The target is a Cro/C1-type HTH DNA-binding domain-containing protein from Deinococcus.

Target sequence, possibly a single domain of the protein: MTTGGGKYTARVTFRELLETRGLSAYRVATEGRGTVSRNAVYALARGEVDRVDLGTLGKLADVLERLTGDRVTVGDLLTLERTP

Starting minibinder sequence: SEEERERKRIVRRARRRMLAVVENPNSSAKEVKRAFRKYRKTVREYGDPNLSARDMFHLLFDRVYMSIKDPKEQEKIANRFDKLSPFVLALIAQ

Structure prediction before any mutation:
Amino acid sequence: MTTGGGKYTARVTFRELLETRGLSAYRVATEGRGTVSRNAVYALARGEVDRVDLGTLGKLADVLERLTGDRVTVGDLLTLERTP
Amino acid sequence: SEEERERKRIVRRARRRMLAVVENPNSSAKEVKRAFRKYRKTVREYGDPNLSARDMFHLLFDRVYMSIKDPKEQEKIANRFDKLSPFVLALIAQ
């Protein structure tokens, strides 16, 4: 039985998306030059960030759609994990 | 399996050798090209035979760049890889 007092954490899942799609962060950073910085792309690829600007997510999604041909959702880039 | 672990070890060792050549500022474009050809051969034989040379080189960069936390060292390695990328990929395409 789950309690009602579980704790949620948010996590960036960009690394998992890269691995699933067979993409390098290098390609994403190169394609996104001028709109998303290399440092931002690699910080997200490490996955140890506490914040992400909404504008950054949109620009990153644009880059990813150009590279893959697939629509990108927020669920591709972020998840909520619950611990009881 | 033990065979799968051995294949991964072989590829990892080859990757380490390749990175040593790239990170050495005295390595010539010819030396980097030769090292990358050996690395690509190893990946094709023991790893993923369908991975493109371009993606192999980009994944090398990802591994090194993500392991560096000092911004000055990150800039150095990024500049090194940017200088080598056209040489490596253009020369291998011949």

Every structure and outcome described here was computed, and none comes from a binding measurement.

The first variant changed F to G at position 61, in the binder's third helix. The starting design had no reliably modelled placement on the target, so no contacts could be assigned to F61. The change was predicted to be damaging, and the placement stayed uncertain. Glycine removes the side chain and tends to destabilize helices, either of which might have mattered.

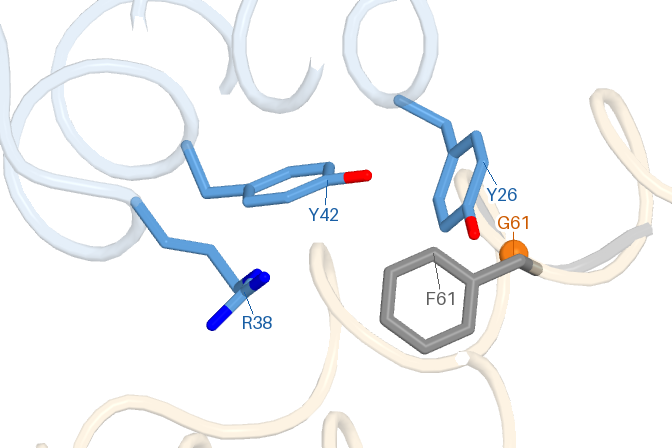
F to G at binder position 61, with target Y26, R38 and Y42; in the close-ups, the old side chain is gray, the new one orange and the target's residues blue. Throughout, dashed lines are the polar contacts of just the one model drawn; a bond that most other predictions lack is treated as absent in the text.

Again working from the starting design, the next variant changed D to H at position 62. This residue lay in the same helix, and its partners were likewise unknown. Predicted affinity was lower. A small acidic side chain had given way to a larger, mostly neutral ring, but without a trustworthy model of the complex, the loss could not be traced to any contact.

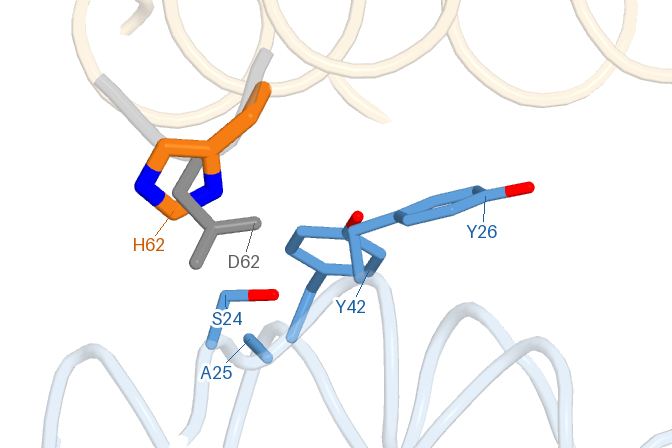
D to H at binder position 62, with target S24, A25, Y26 and Y42.

The same aspartate was then changed from D to Q at position 62. This too was predicted to be damaging, and the binder still had no definite position. Histidine and glutamine can both form hydrogen bonds, so the two results together suggested that polarity was not enough. The short reach or negative charge of aspartate may have been what counted.

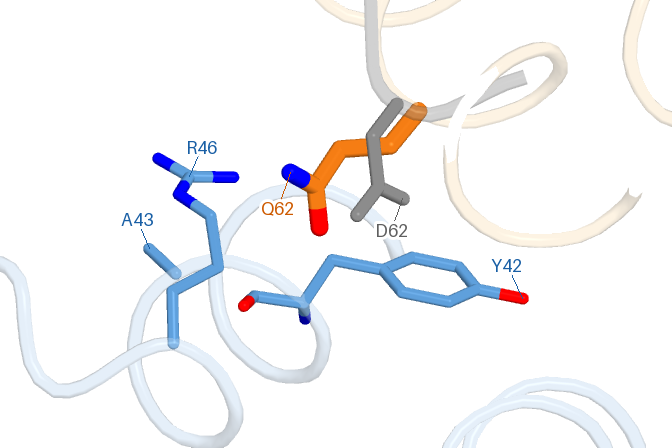
D to Q at binder position 62, with the old binder superimposed on the new pose and target Y42, A43 and R46 drawn.

Further along the third helix came Y to R at position 65, where the tyrosine had no established target partner. The variant had lower predicted affinity than the starting design. Its arrangement on the target remained unresolved, so contacts offered no explanation for why a flexible, positive side chain did worse than an aromatic one.

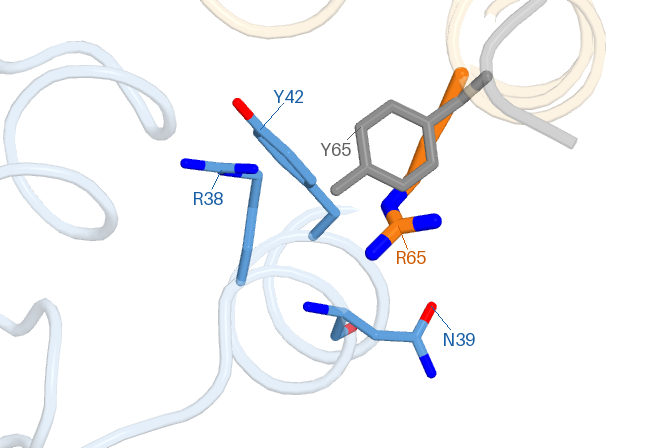
Y to R at binder position 65, with the old binder superimposed on the new pose and target R38, N39 and Y42 drawn.

One variant combined D to Q at position 62 and M to R at position 66, both in the third helix, with A to L at position 78 in the fourth. None of the old residues had dependable contacts. The combination was predicted to be damaging and yielded no convincing complex. Q62 had already been unfavorable alone, and the effects of the other two changes could not be separated from it.

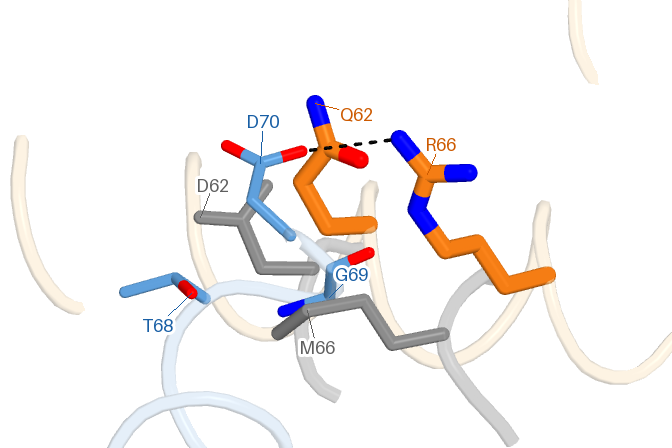
D to Q at binder position 62 and M to R at position 66, with the old binder superimposed on the new pose and target T68, G69 and D70 drawn.

Next was D to L at position 55, early in the third helix, where the aspartate's contacts were also undefined. Predicted affinity was much higher, and this variant became the best design so far. The binder now had a credible placement, with L55 resting against the target loop formed by G22, L23 and S24. A glycine leaves its backbone exposed, and together with the neighboring residues it can offer a shallow surface for a hydrophobic side chain. Leucine probably covered this patch without the cost of stripping water from a charged group. All subsequent variants kept L55 unless stated otherwise.

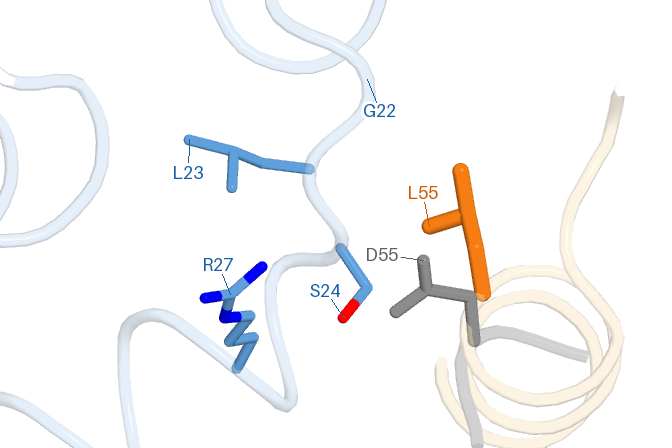
D to L at binder position 55, with target G22, L23, S24 and R27.

On this new background, K was changed to L at position 69, in the loop after the binder's third helix. The lysine made no consistent contact with the target. The change was predicted to be severely damaging, and the binder lost its well-defined placement. No lost contact accounted for this. Perhaps the loop needed a polar, solvent-friendly residue to keep its shape.

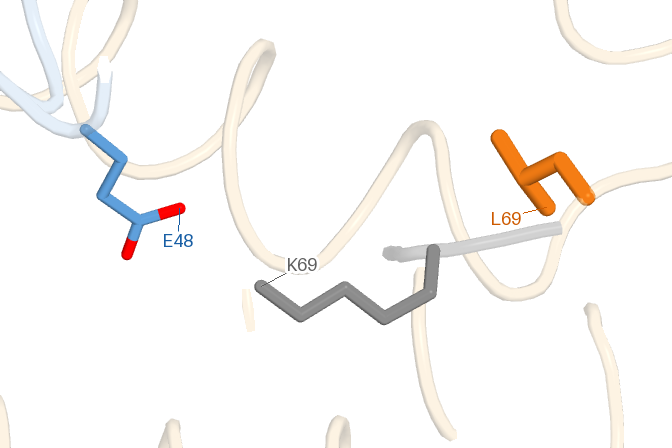
K to L at binder position 69, with the variant superimposed on the earlier design's pose and target E48 drawn.

In the fourth helix, D was changed to L at position 82. The aspartate only grazed target Y26. Predicted affinity fell sharply, even though the leucine made fuller contact with Y26. This face of the target is rich in arginine, so a negative charge may have been worth more here than added hydrophobic contact. The same substitution that had helped at position 55 thus had the opposite effect in different surroundings.

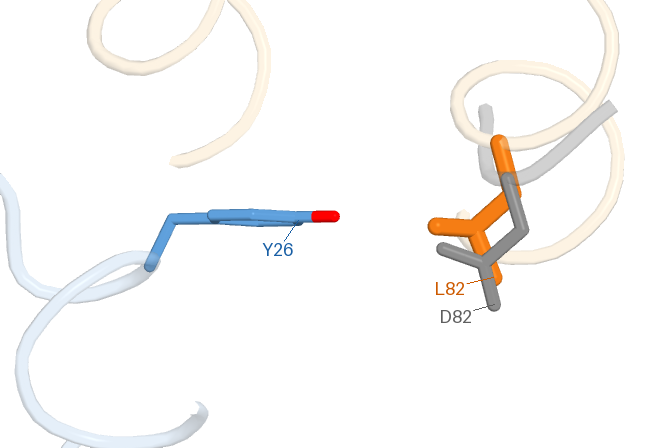
D to L at binder position 82, with target Y26.

The change of Y to R at position 65 was then made in the best design so far. Here the tyrosine lay against target R38 and Y42 and formed a hydrogen bond with N39. The change was predicted to be highly damaging, and no reliable complex remained. Arginine probably could not reproduce the fit of the ring and its hydroxyl, and it would have brought positive charge close to target R38.

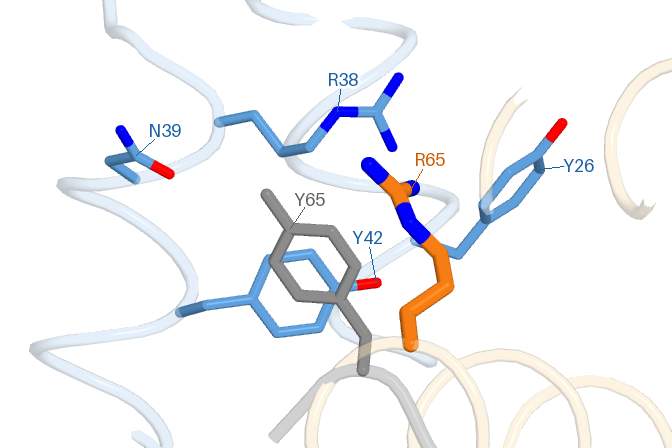
Y to R at binder position 65, with the variant superimposed on the earlier design's pose and target Y26, R38, N39 and Y42 drawn.

Its neighbor was changed from M to F at position 66. The methionine nestled among target Y42, A45 and R46, and its backbone formed a hydrogen bond with R46. This variant had much lower predicted affinity. Phenylalanine touched the same residues, and binder A78 gained a contact with target R38, but the backbone hydrogen bond was gone. The rigid ring may have nudged the helix out of position where the flexible methionine had adapted to the surface.

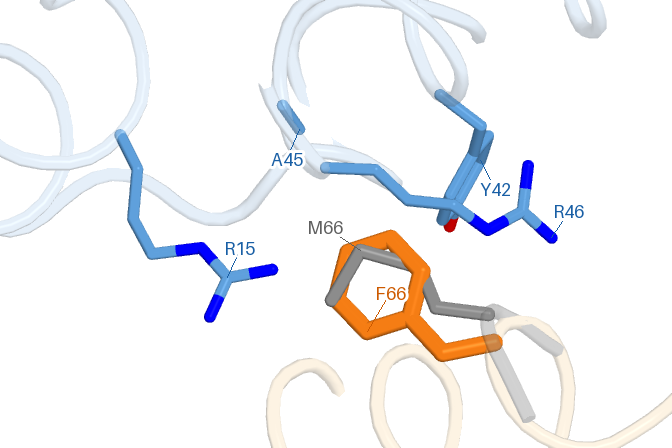
M to F at binder position 66, with target R15, Y42, A45 and R46.

Another variant changed I to A at position 68, a binder loop residue that only brushed target R46. The change was predicted to be tolerated, with essentially no difference, and was not kept. Alanine made the same marginal contact, suggesting that the larger side chain contributed little to the interface.

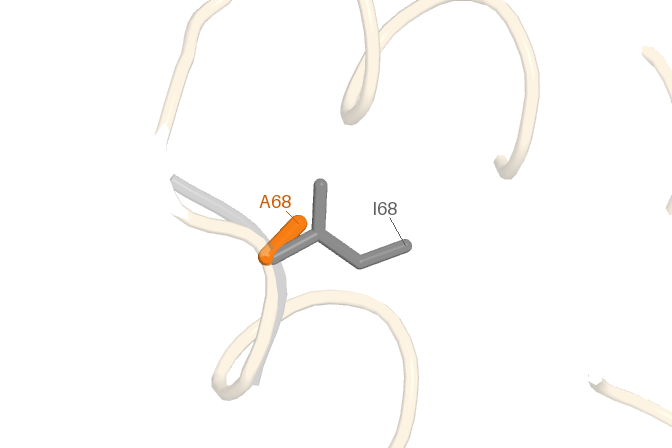
I to A at binder position 68, with no target residue near enough to be drawn.

The methionine that sat against target Y42, A45 and R46 was next changed from M to W at position 66. Predicted affinity dropped steeply, and the binder's placement became uncertain. Both aromatic replacements had now done poorly, which suggested that this site suited a slender, flexible side chain and had little room for a ring.

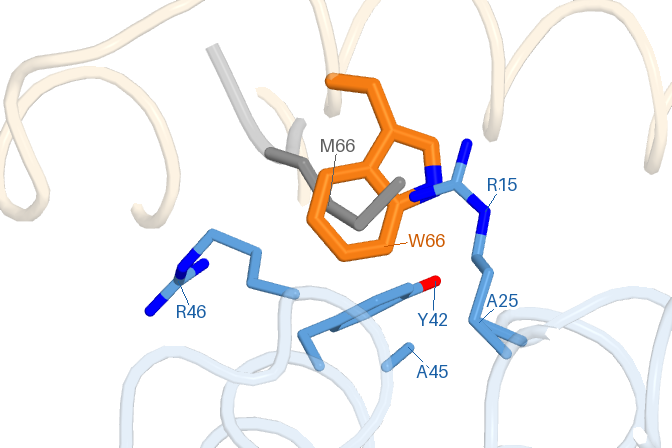
M to W at binder position 66, with target R15, A25, Y42, A45 and R46.

In the third helix, H was changed to M at position 58, where the histidine leaned against target Y26. The change was predicted to be strongly damaging and left no dependable model of the complex. Methionine may have been hard to accommodate beside Y26, as it reaches farther than the compact histidine ring, though there were no new contacts to confirm this.

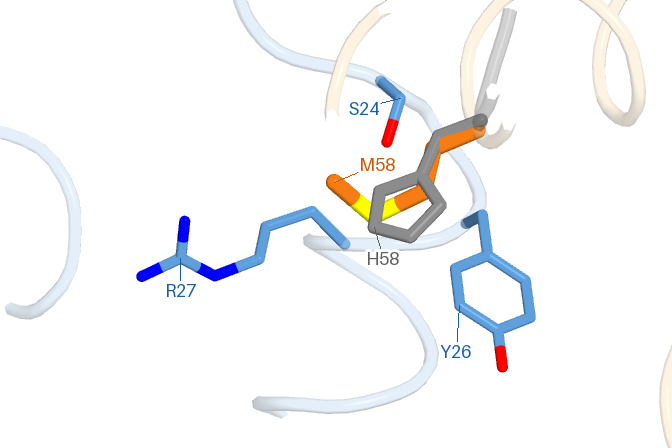
H to M at binder position 58, with target S24, Y26 and R27.

A further variant combined L to M at position 55, I to F at position 68 and K to R at position 69. L55 covered target G22, L23 and S24, I68 skimmed R46, and K69 had no lasting partner. Predicted affinity was lower. M55 kept the loop contacts, and F68 remained at the fringe of R46. R69 formed a salt bridge with target E48 but also pressed against R46, bringing like charges together. That repulsion may have offset the salt bridge, although no single change could be blamed.

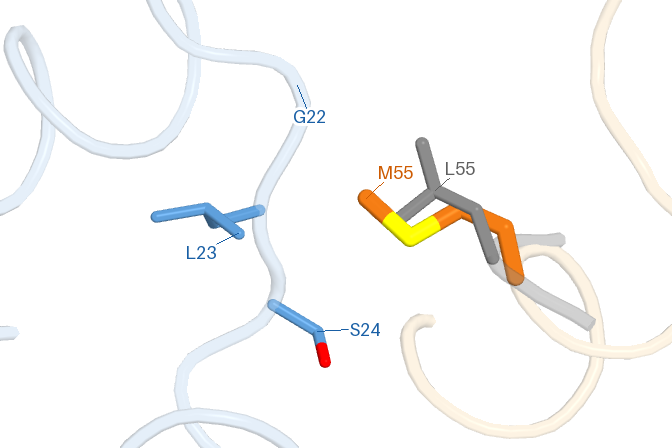
L to M at binder position 55, with target G22, L23 and S24.

The leucine on the target's G22 to S24 loop was then changed alone, from L to W at position 55. This was predicted to be very damaging, and the binder no longer settled in a clear position. Hydrophobicity alone evidently did not suffice, and the broad tryptophan ring was probably too large for the patch that leucine fitted.

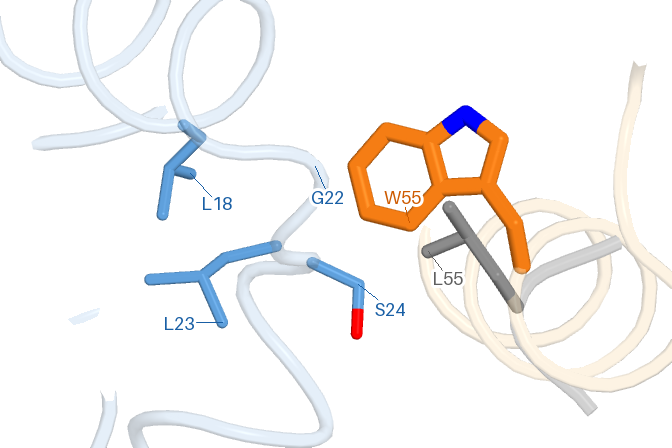
L to W at binder position 55, with target L18, G22, L23 and S24.

The next change was Y to F at position 65, whose ring contacted target R38 and Y42 and which formed a hydrogen bond with N39. Predicted affinity was far lower, and the placement was again unreliable. Since phenylalanine differs from tyrosine only in lacking the hydroxyl, the hydrogen bond to N39 was the likely loss. Taken with the arginine variants, this suggested that the site needed both the ring and its polar tip.

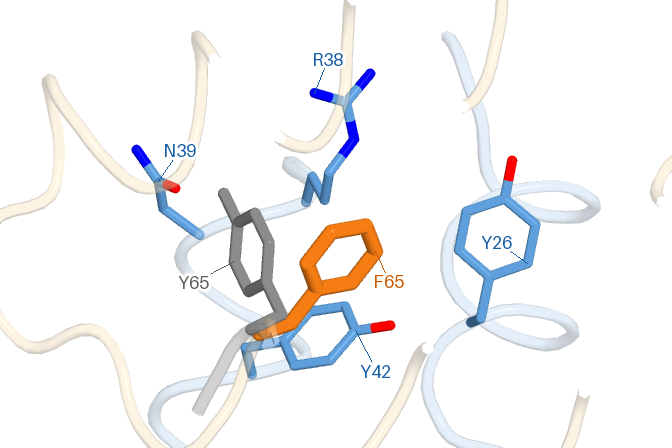
Y to F at binder position 65, with target Y26, R38, N39 and Y42.

Another variant joined R to K at position 17, in the first helix, with R to E at position 54 and H to G at position 58, both in the third. Neither arginine had a persistent target contact, while H58 rested on target Y26. The combination was predicted to be advantageous and became the best design so far, with all three changes carried forward.

K17 stayed clear of the target, whereas E54 lay against target R27 and formed a salt bridge with it. G58 only lightly touched S24 and Y26, and binder F57 now met Y26. The charge reversal plausibly suited R27, and removing the histidine side chain may have made room around Y26, which would also fit the poor result with methionine. None of these changes was tested alone, so the gain belonged to the set.

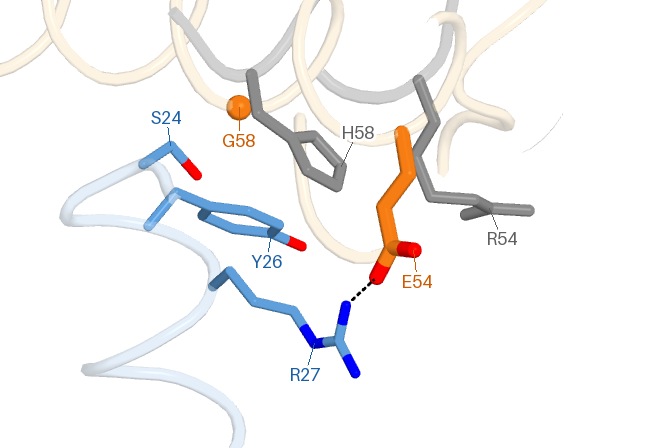
H to G at binder position 58 and R to E at position 54, with target S24, Y26 and R27.

On that background, S was changed to Y at position 85, in the fourth helix. The serine had no regular contact with the target. Predicted affinity was higher, and the change was kept. Y85 lay against target Y26 and T30, and binder F61 gained a contact with target R38. The larger side chain probably bridged a gap that serine could not span, extending the interface around Y26.

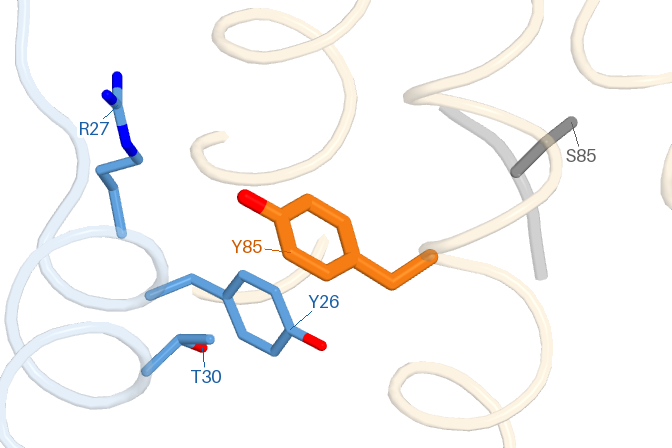
S to Y at binder position 85, with target Y26, R27 and T30.

This variant was the best overall, with a confidently modelled interface and much higher predicted affinity than the starting design. It carried K17, E54, L55, G58 and Y85.

Final sequence: SEEERERKRIVRRARRKMLAVVENPNSSAKEVKRAFRKYRKTVREYGDPNLSAELMFGLLFDRVYMSIKDPKEQEKIANRFDKLYPFVLALIAQ

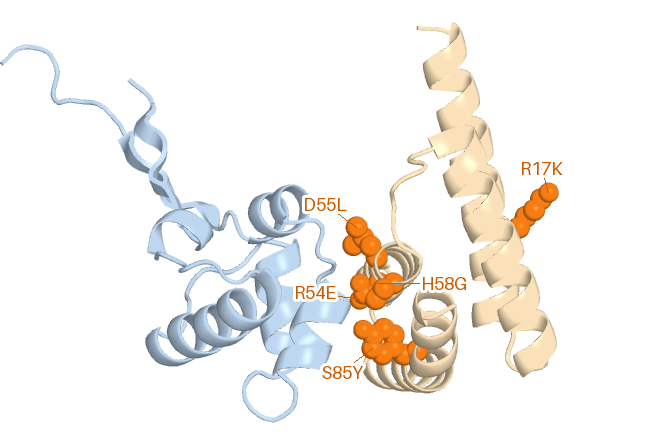
The final complex, with the target in pale blue, the binder in pale orange and side chains that differ from the start as orange spheres.

For this target, the predictions favor a binder that lays its third helix along the surface from G22 to R46, with support from its fourth. At one end, they favor a medium-sized hydrophobic residue, L55, on the target's G22 to S24 loop, with L59 also against S24. Target Y26 is surrounded by the binder's aromatic F57, F61 and Y85, and F61 also reaches R38 and Y42. Glycine at position 58 fits this arrangement, though it was tested only alongside other changes. At the other end, the predictions favor tyrosine at position 65, for its contacts with target R38 and Y42 and its hydrogen bond to N39, and flexible methionine at position 66, against Y42, A45 and R46.

The preferred design also places acidic side chains at specific sites. Binder D62 forms hydrogen bonds with target Y42 and the backbone of A25 and Y26, E54 pairs with R27, and D82 forms a hydrogen bond with Y26 and salt bridges with R33 and R38. Position 68 appears to need little side chain. The predictions argue against bulky rings at positions 55 and 66, methionine at 58, leucine at 69, and losing the ring at 61, the hydroxyl at 65 or the aspartates at 62 and 82. More tentatively, they favor keeping positive charge away from target R38 and R46.